Side-chain swaps in a minibinder against a maltose/galactoside acetyltransferase domain-containing protein

The target is a maltose/galactoside acetyltransferase domain-containing protein from Alteromonadaceae.

Target sequence: MTDKVSNSGPANSVEEMTSGAPYAPADAPFEQARRVARQWCISYNQLTAPQQRQAMLTAQLQCSGSVQIESTLQIEYALNCFIGKGSFINHNATIVDVCPIKLGNQVLIGPNCIISSAVGRTQIWPEYYPPEEAGRPVSIGHRVWIGANSTICAGVTIGDNAVIGAGSLVTHDIPANAIAYGVPATVQRKITQKTQ

Starting binder sequence: MDEKERILLEEREKYEFTEEQKRIIRALFEAFLKRNRREGIEPSPDMLRKMIRVIIVAAIMMTQGLITFEEAMDMIEFRVRYYLARERRR

A model of the two together, with the target as the first chain:
């Protein structure tokens, strides 16, 4: 019994990739987009003047107001980052924005954090191809605090006001007003609502 | 004043630029518009604002010596196709 292999092909444009379509990372459009983003990162990380740094952020990323991001910043595509006003990202952040990564207002991200919308592959070459990747969006609510050295995995939603403890691996959604930490992160308790 | 010129100045005035950066922004903007006319593309005001932001980024990178004018135009053209594709989806 013989099967005809039908290859519909992976995404052939960056727009298709950012919409969550399977894509082959080695194909030219994606390699080119990553090269441009790498050049952007080098530029941003070399600038010292606050207004030039702000221009690079707000002209390249989708910011809803003033944001502050420390160097060194690495962003894979720099096409799919949406950052609410008043947010602060500390040193050495890695953002893998294959699909949208959305941060609300007044988000605080500690140093050495990874926020990735890339989904890892489990298929093995060459017996099962084409080797493709896809992304799932990440959403981080308003006033979330993410402790240093934490990883936010693809497809995760973190609700408003949540606190992620340092050194956490967040693989599942975190509800609003929760304190979560660990590897993998689990909800430890809820933040009690307060007035004033 | 021409609407495209007004939009350029509005976006540029959001930030402080050196005179060299302003000249590069102007040169990239004119090249971008010339290419669009040749290809029959008339960007909406919102698309034009997005593209001016790309031009601003490219100009800063050029003054740092990181990319050439031709590389900046390639970056701009790549981003035009990206935004146009996104508009067609919704």
């Amino acid at each position: 019994m013989t099967d005809k292999v039908s290859n519909s092909g992976p995404a052939n444009s960056v727009e298709e990739m950012t919409s969550g379509a399977p894509y082959a990372p080695a194909d030219a459009p994606f390699e080119q987009a990553r090269r441009v983003a790498r050049q952007w990162c080098i530029s941003y990380n070399q600038l010292t003047a606050p207004q030039q740094r702000q221009a690079m952020l707000t002209a390249q990323l989708q910011c809803s107001g003033s944001v502050q991001i420390e160097s060194t910043l690495q962003i894979e595509y720099a096409l799919n980052c949406f950052i609410g006003k008043g947010s602060f990202i500390n040193h050495n952040a890695t953002i893998v924005d294959v699909c949208p990564i959305k941060l609300g207002n007044q988000v605080l991200i500690g140093p050495n954090c990874i926020i990735s919308s890339a989904v890892g592959r489990t298929q093995i070459w060459p017996e099962y191809y084409p080797p493709e990747e896809a992304g799932r969006p990440v959403s981080i609510g308003h006033r979330v605090w993410i402790g240093a050295n934490s990883t936010i995995c693809a497809g995760v939603t973190i609700g408003d006001n949540a606190v992620i403890g340092a050194g956490s691996l967040v693989t599942h959604d975190i509800p609003a007003n929760a304190i979560a930490y660990g590897v993998p992160a689990t909800v430890q308790r809820k933040i009690t609502q307060k007035t004033q | 004043m021409d609407e495209k010129e007004r939009i350029l100045l509005e976006e540029r005035e959001k930030y402080e630029f050196t005179e060299e950066q302003k000249r590069i922004i102007r040169a990239l903007f004119e090249a971008f518009l010339k290419r669009n006319r040749r290809e029959g593309i008339e960007p909406s005001p919102d698309m034009l604002r997005k593209m001016i932001r790309v031009i601003i980024v490219a100009a800063i990178m050029m003054t740092q010596g990181l990319i050439t004018f031709e590389e900046a135009m390639d970056m701009i053209e790549f981003r035009v196709r990206y935004y146009l594709a996104r508009e067609r989806r919704r």

All structures and binding effects described here are predicted, and none is measured.

The first design swaps Q to V at position 64 and M to L at position 75. The predicted verdict is a greatly impaired binder compared with the start. Binder Q64 hydrogen-bonds to target S43, including its backbone. Valine still packs against target S43 and L47, but its side chain cannot form those bonds. Since binder L75 keeps methionine's contact with target V36, the lost bonds are the likelier cause.

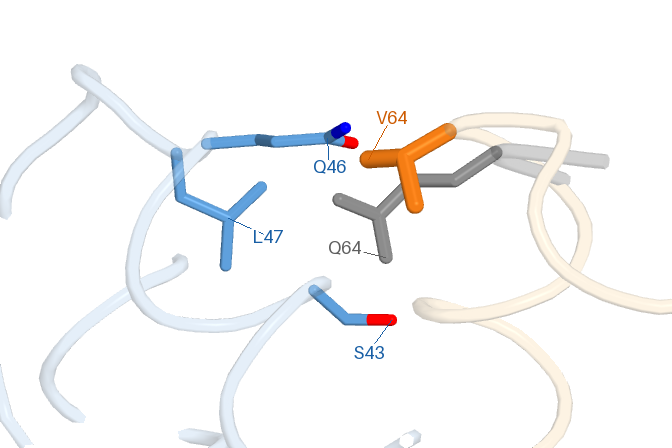
Q to V at position 64, with the old side chain gray, the new one orange and target S43, Q46 and L47 blue. These views use one predicted model apiece and draw its polar contacts as dashes; the text follows the consensus of the predictions, so the two can differ.

Introducing Q to G at position 64 and F to H at position 78 is predicted to lower binding sharply. Glycine removes the side chain that bonds to target S43, while histidine puts a more polar ring where binder F78 rests on target Q32 and A33. The design has no reliable modelled placement, so the two effects cannot be separated.

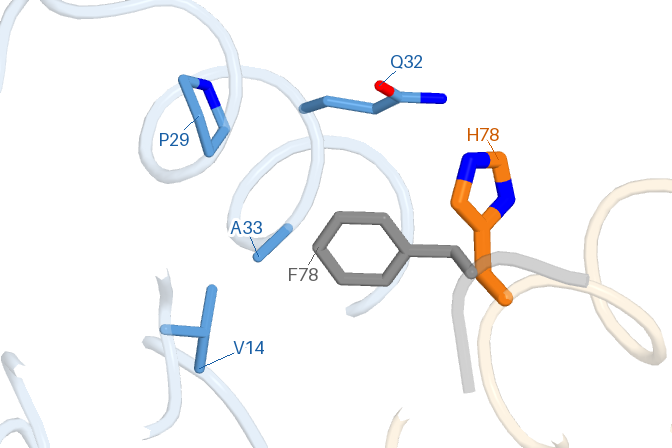
F to H at position 78, with target V14, P29, Q32 and A33.

With Q to M at position 21 and L to A at position 66, predicted affinity sinks far below the running best, still the starting design. The binding geometry becomes uncertain. Plausibly, methionine cannot replace the hydrogen bond from binder Q21 to target Q52, and alanine is too short to cover target I42 and S43.

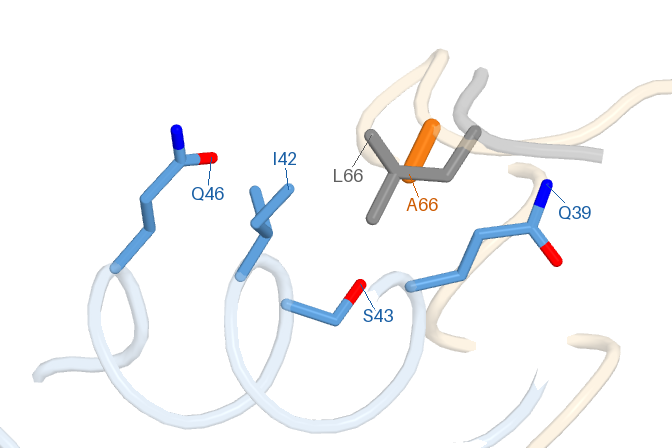
L to A at position 66, with target Q39, I42, S43 and Q46.

Under L to V at position 66 and R to Q at position 90, computed affinity moves upward, and this design becomes the running best. Valine, in a binder loop, keeps the contacts with target I42 and S43 and adds Q39. Nearby, binder M61 gains target S43 and binder I67 gains target Q39, suggesting that the compact branched side chain lets this region sit more snugly. Position 90 has no steady target contact either way, though its contribution is not isolated.

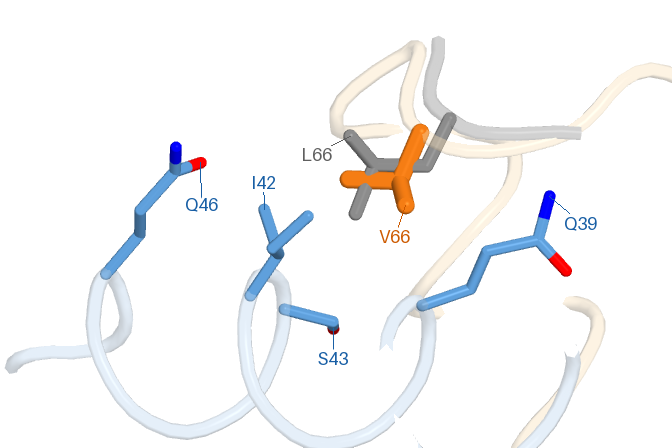
L to V at position 66, with target Q39, I42, S43 and Q46.

The next design combines V to W at position 57, Q to H at position 64 and Y to W at position 82. The computed verdict is a much weaker binder, with no dependable docking arrangement. Binder V57 lies against target M56 and A59, where tryptophan may be too bulky. Histidine may also miss the bonds to target S43, and a larger ring at position 82 may fit poorly against target V14, E15 and L79.

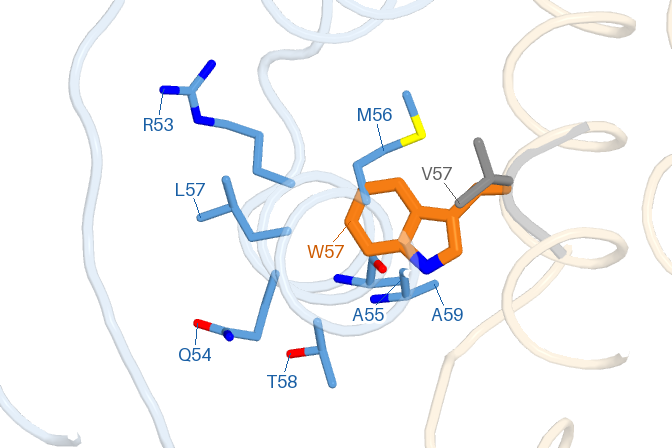
V to W at position 57, laid onto the earlier design's pose, with target A55, M56, T58 and A59.

Swapping E to L at position 16 and Q to R at position 21 is expected to weaken binding greatly. In the running best, the backbone of binder E16 hydrogen-bonds to target Q51, and binder Q21 bonds to target Q52. Both replacements only graze those partners. This pair of target glutamines appears to need well-placed hydrogen bonds, which even the polar arginine fails to supply here.

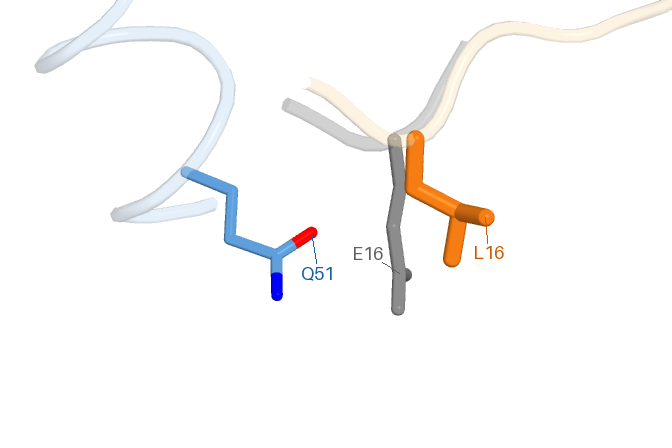
E to L at position 16, with target Q51.

With D to E at position 74, R to A at position 81 and Y to L at position 82, all in the binder's fourth helix, modelled affinity rises above the running best. All three swaps are carried forward. Leucine keeps tyrosine's contacts with the nonpolar target residues V14 and L79 but leaves target E15, which gains a salt bridge to binder R86. Binder E74 only brushes target Q32, and position 81 makes no steady contact. The salt bridge may help, but other contacts are lost, and no single swap can take the credit.

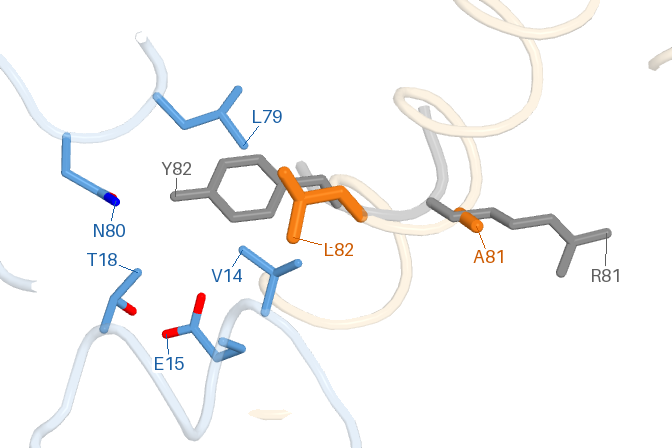
Y to L at position 82 and R to A at position 81, with target V14, E15, T18, L79 and N80.

Under P to L at position 43 and V to A at position 57, predicted affinity moves upward, giving a new running best. Binder position 43 is in a loop with no steady target contact. Alanine only skims target M56 and A59, where valine packs against both and Q60. Elsewhere, binder Y15 trades a hydrogen bond to target T58 for packing on Q51 and Q54, and binder E16 gains a backbone bond to target Q51. The binder may settle differently, but contacts at the swapped positions do not explain the gain.

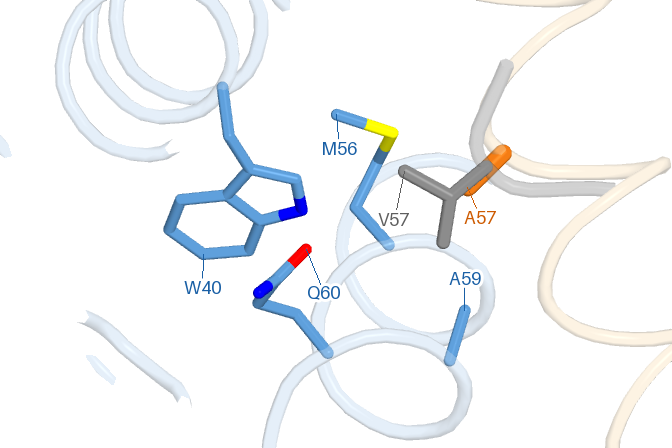
V to A at position 57, with target W40, M56, A59 and Q60.

For the design with F to R at position 17 and I to Y at position 67, the predicted verdict is a severely impaired binder. Tyrosine adds a hydrogen bond to target Q39, but binder Q64 loses target L47 and binder V66 loses target I42. Arginine gives up phenylalanine's faint contact with target Q52. One new bond seemingly cannot offset disturbed packing around these two binder loops.

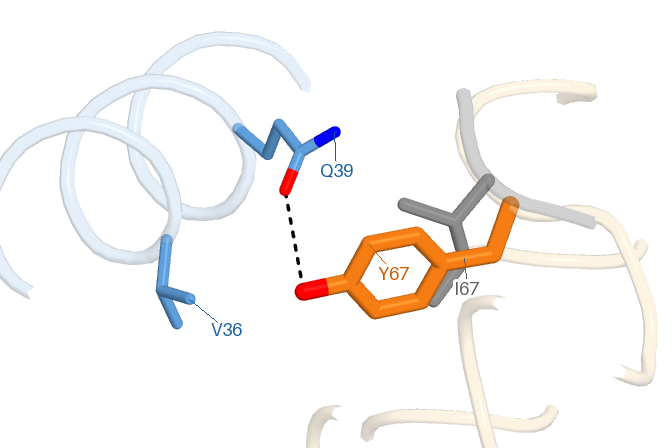
I to Y at position 67, with target V36 and Q39.

Introducing I to F at position 60 and Q to Y at position 64 is predicted to lower binding steeply. Phenylalanine keeps target Q52 and M56 but shifts from L47 to A55. Tyrosine bonds to target Q52 in place of S43, while binder E16 and Q21 lose their own bonds to that glutamine. Two large rings on the binder's third helix appear to displace the existing polar network.

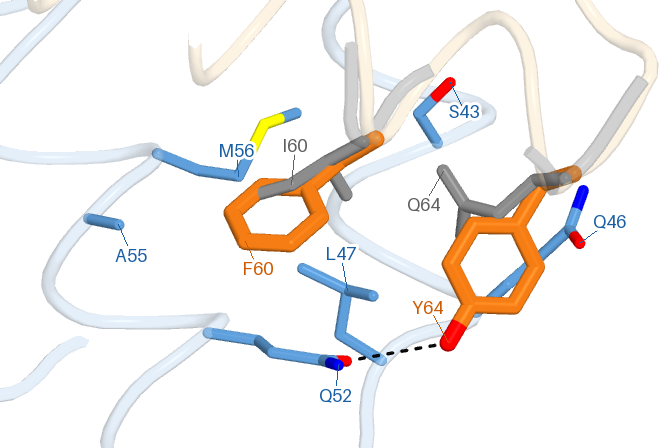
I to F at position 60 and Q to Y at position 64, with target S43, L47, Q52, A55 and M56.

With Y to D at position 15 and R to M at position 86, expected affinity falls far below the running best. Binder Y15 lies across target Q51, Q54 and A55, while binder R86 packs against target E15 and hydrogen-bonds to target N80 and the L79 backbone. Neither replacement holds a steady contact, and binder E16 loses its backbone bonds, so two separate patches probably loosen together.

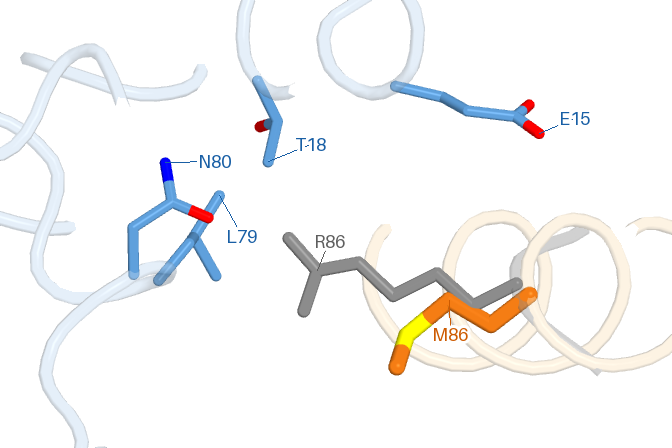
R to M at position 86, with target E15, T18, L79 and N80.

Under Y to S at position 15 and L to Y at position 82, computed affinity hardly moves, and the running best stands. Serine only grazes target Q51 and A55, and binder R86 loses its hydrogen bonds. In return, the restored Y82 bonds to target T18, and binder R89 forms a salt bridge with target E15. The gains and losses may cancel.

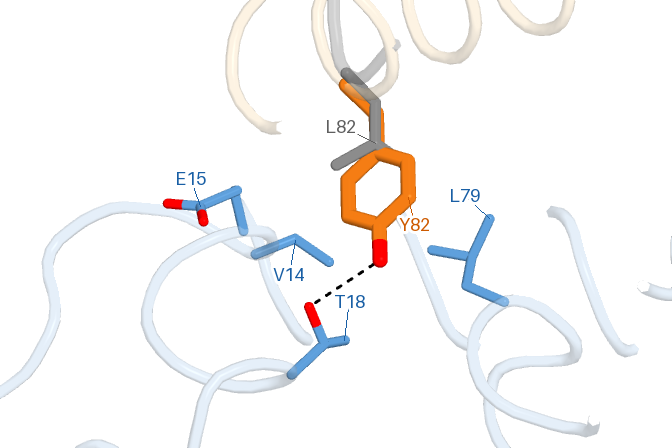
L to Y at position 82, with target V14, E15, T18 and L79.

Another design carries Q to F at position 21, I to N at position 60 and L to N at position 82. The modelled verdict is a far poorer binder, whose position on the target is unresolved. Phenylalanine cannot make glutamine's bond to target Q52. The asparagines put polar amides where binder I60 meets target L47 and M56 and binder L82 meets target V14 and L79, probably a poor match for these greasy surfaces.

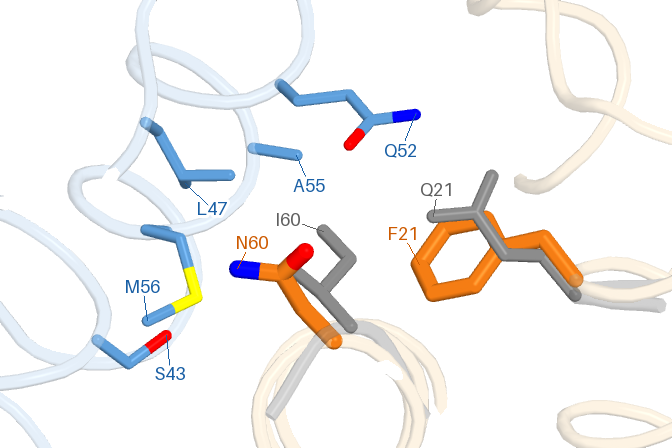
I to N at position 60 and Q to F at position 21, laid onto the earlier design's pose, with target L47, Q52, A55 and M56.

Introducing E to D at position 71 and A to L at position 85 is expected to leave binding about level, and neither swap is kept. Either acid at position 71 makes only glancing contact with target Q39. Leucine packs more fully than alanine against target E15, but nonpolar contact with a charged residue may be worth little.

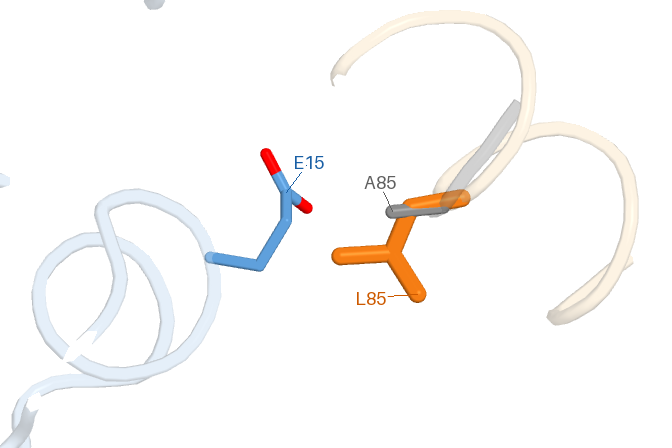
A to L at position 85, with target E15.

With I to H at position 56 and F to H at position 78, predicted affinity stays roughly level with the running best, which is retained. Binder position 56 loses a marginal contact with target A55, and binder H78 merely brushes target Q32, where phenylalanine packs against Q32 and A33. This tolerance suggests that losing Q64 is the larger problem in the earlier design pairing G64 with H78.

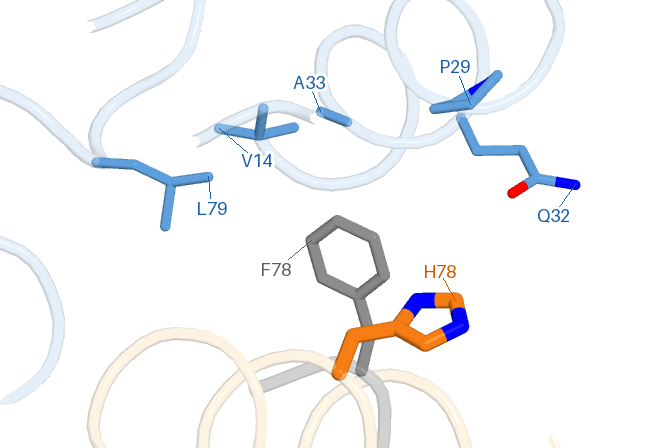
F to H at position 78, with target V14, P29, Q32, A33 and L79.

The overall best is the design that adds L43 and A57 to the previously retained V66, E74, A81, L82 and Q90. It is predicted to bind far better than the start, with a confidently modelled interface.

Final binder sequence: MDEKERILLEEREKYEFTEEQKRIIRALFEAFLKRNRREGIELSPDMLRKMIRVIIAAAIMMTQGVITFEEAMEMIEFRVALYLARERRQ

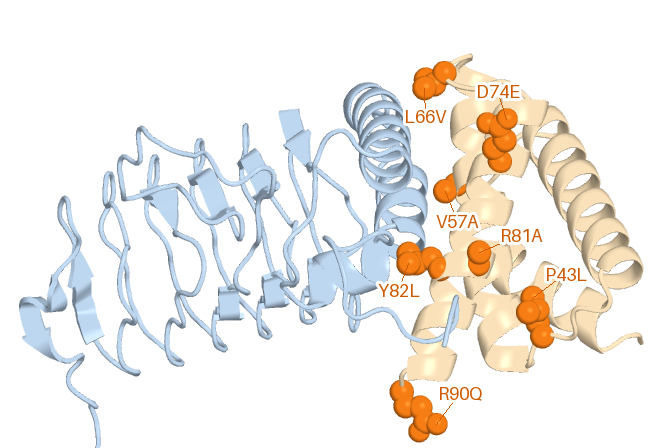
The whole final complex, with the target pale blue, the binder pale orange and side chains that differ from the start as orange spheres.

The predictions favor a binder that combines nonpolar packing with well-placed hydrogen bonds. Binder I60 and M61 cover target W40, L47 and M56, while glutamines at binder positions 64 and 21 bond to target S43 and Q52, respectively. Every design replacing either glutamine fares far worse, although each also carries other swaps. The favored arrangement has compact valine at position 66 against target Q39, I42 and S43, a small side chain at 57, and leucine or tyrosine at 82 against target V14 and L79. It also keeps the backbone of binder E16 bonded to target Q51 and Q52, and arginine at 86 beside target E15 and N80.

With the same caution about combined swaps, the predictions disfavor bulky rings at binder positions 57, 60, 64 and 67, asparagine at 60 and 82, alanine at 66, and losing the contacts of Y15 and R86 together. They favor added contacts mainly where the central packing and the bonds to target S43 and Q52 survive.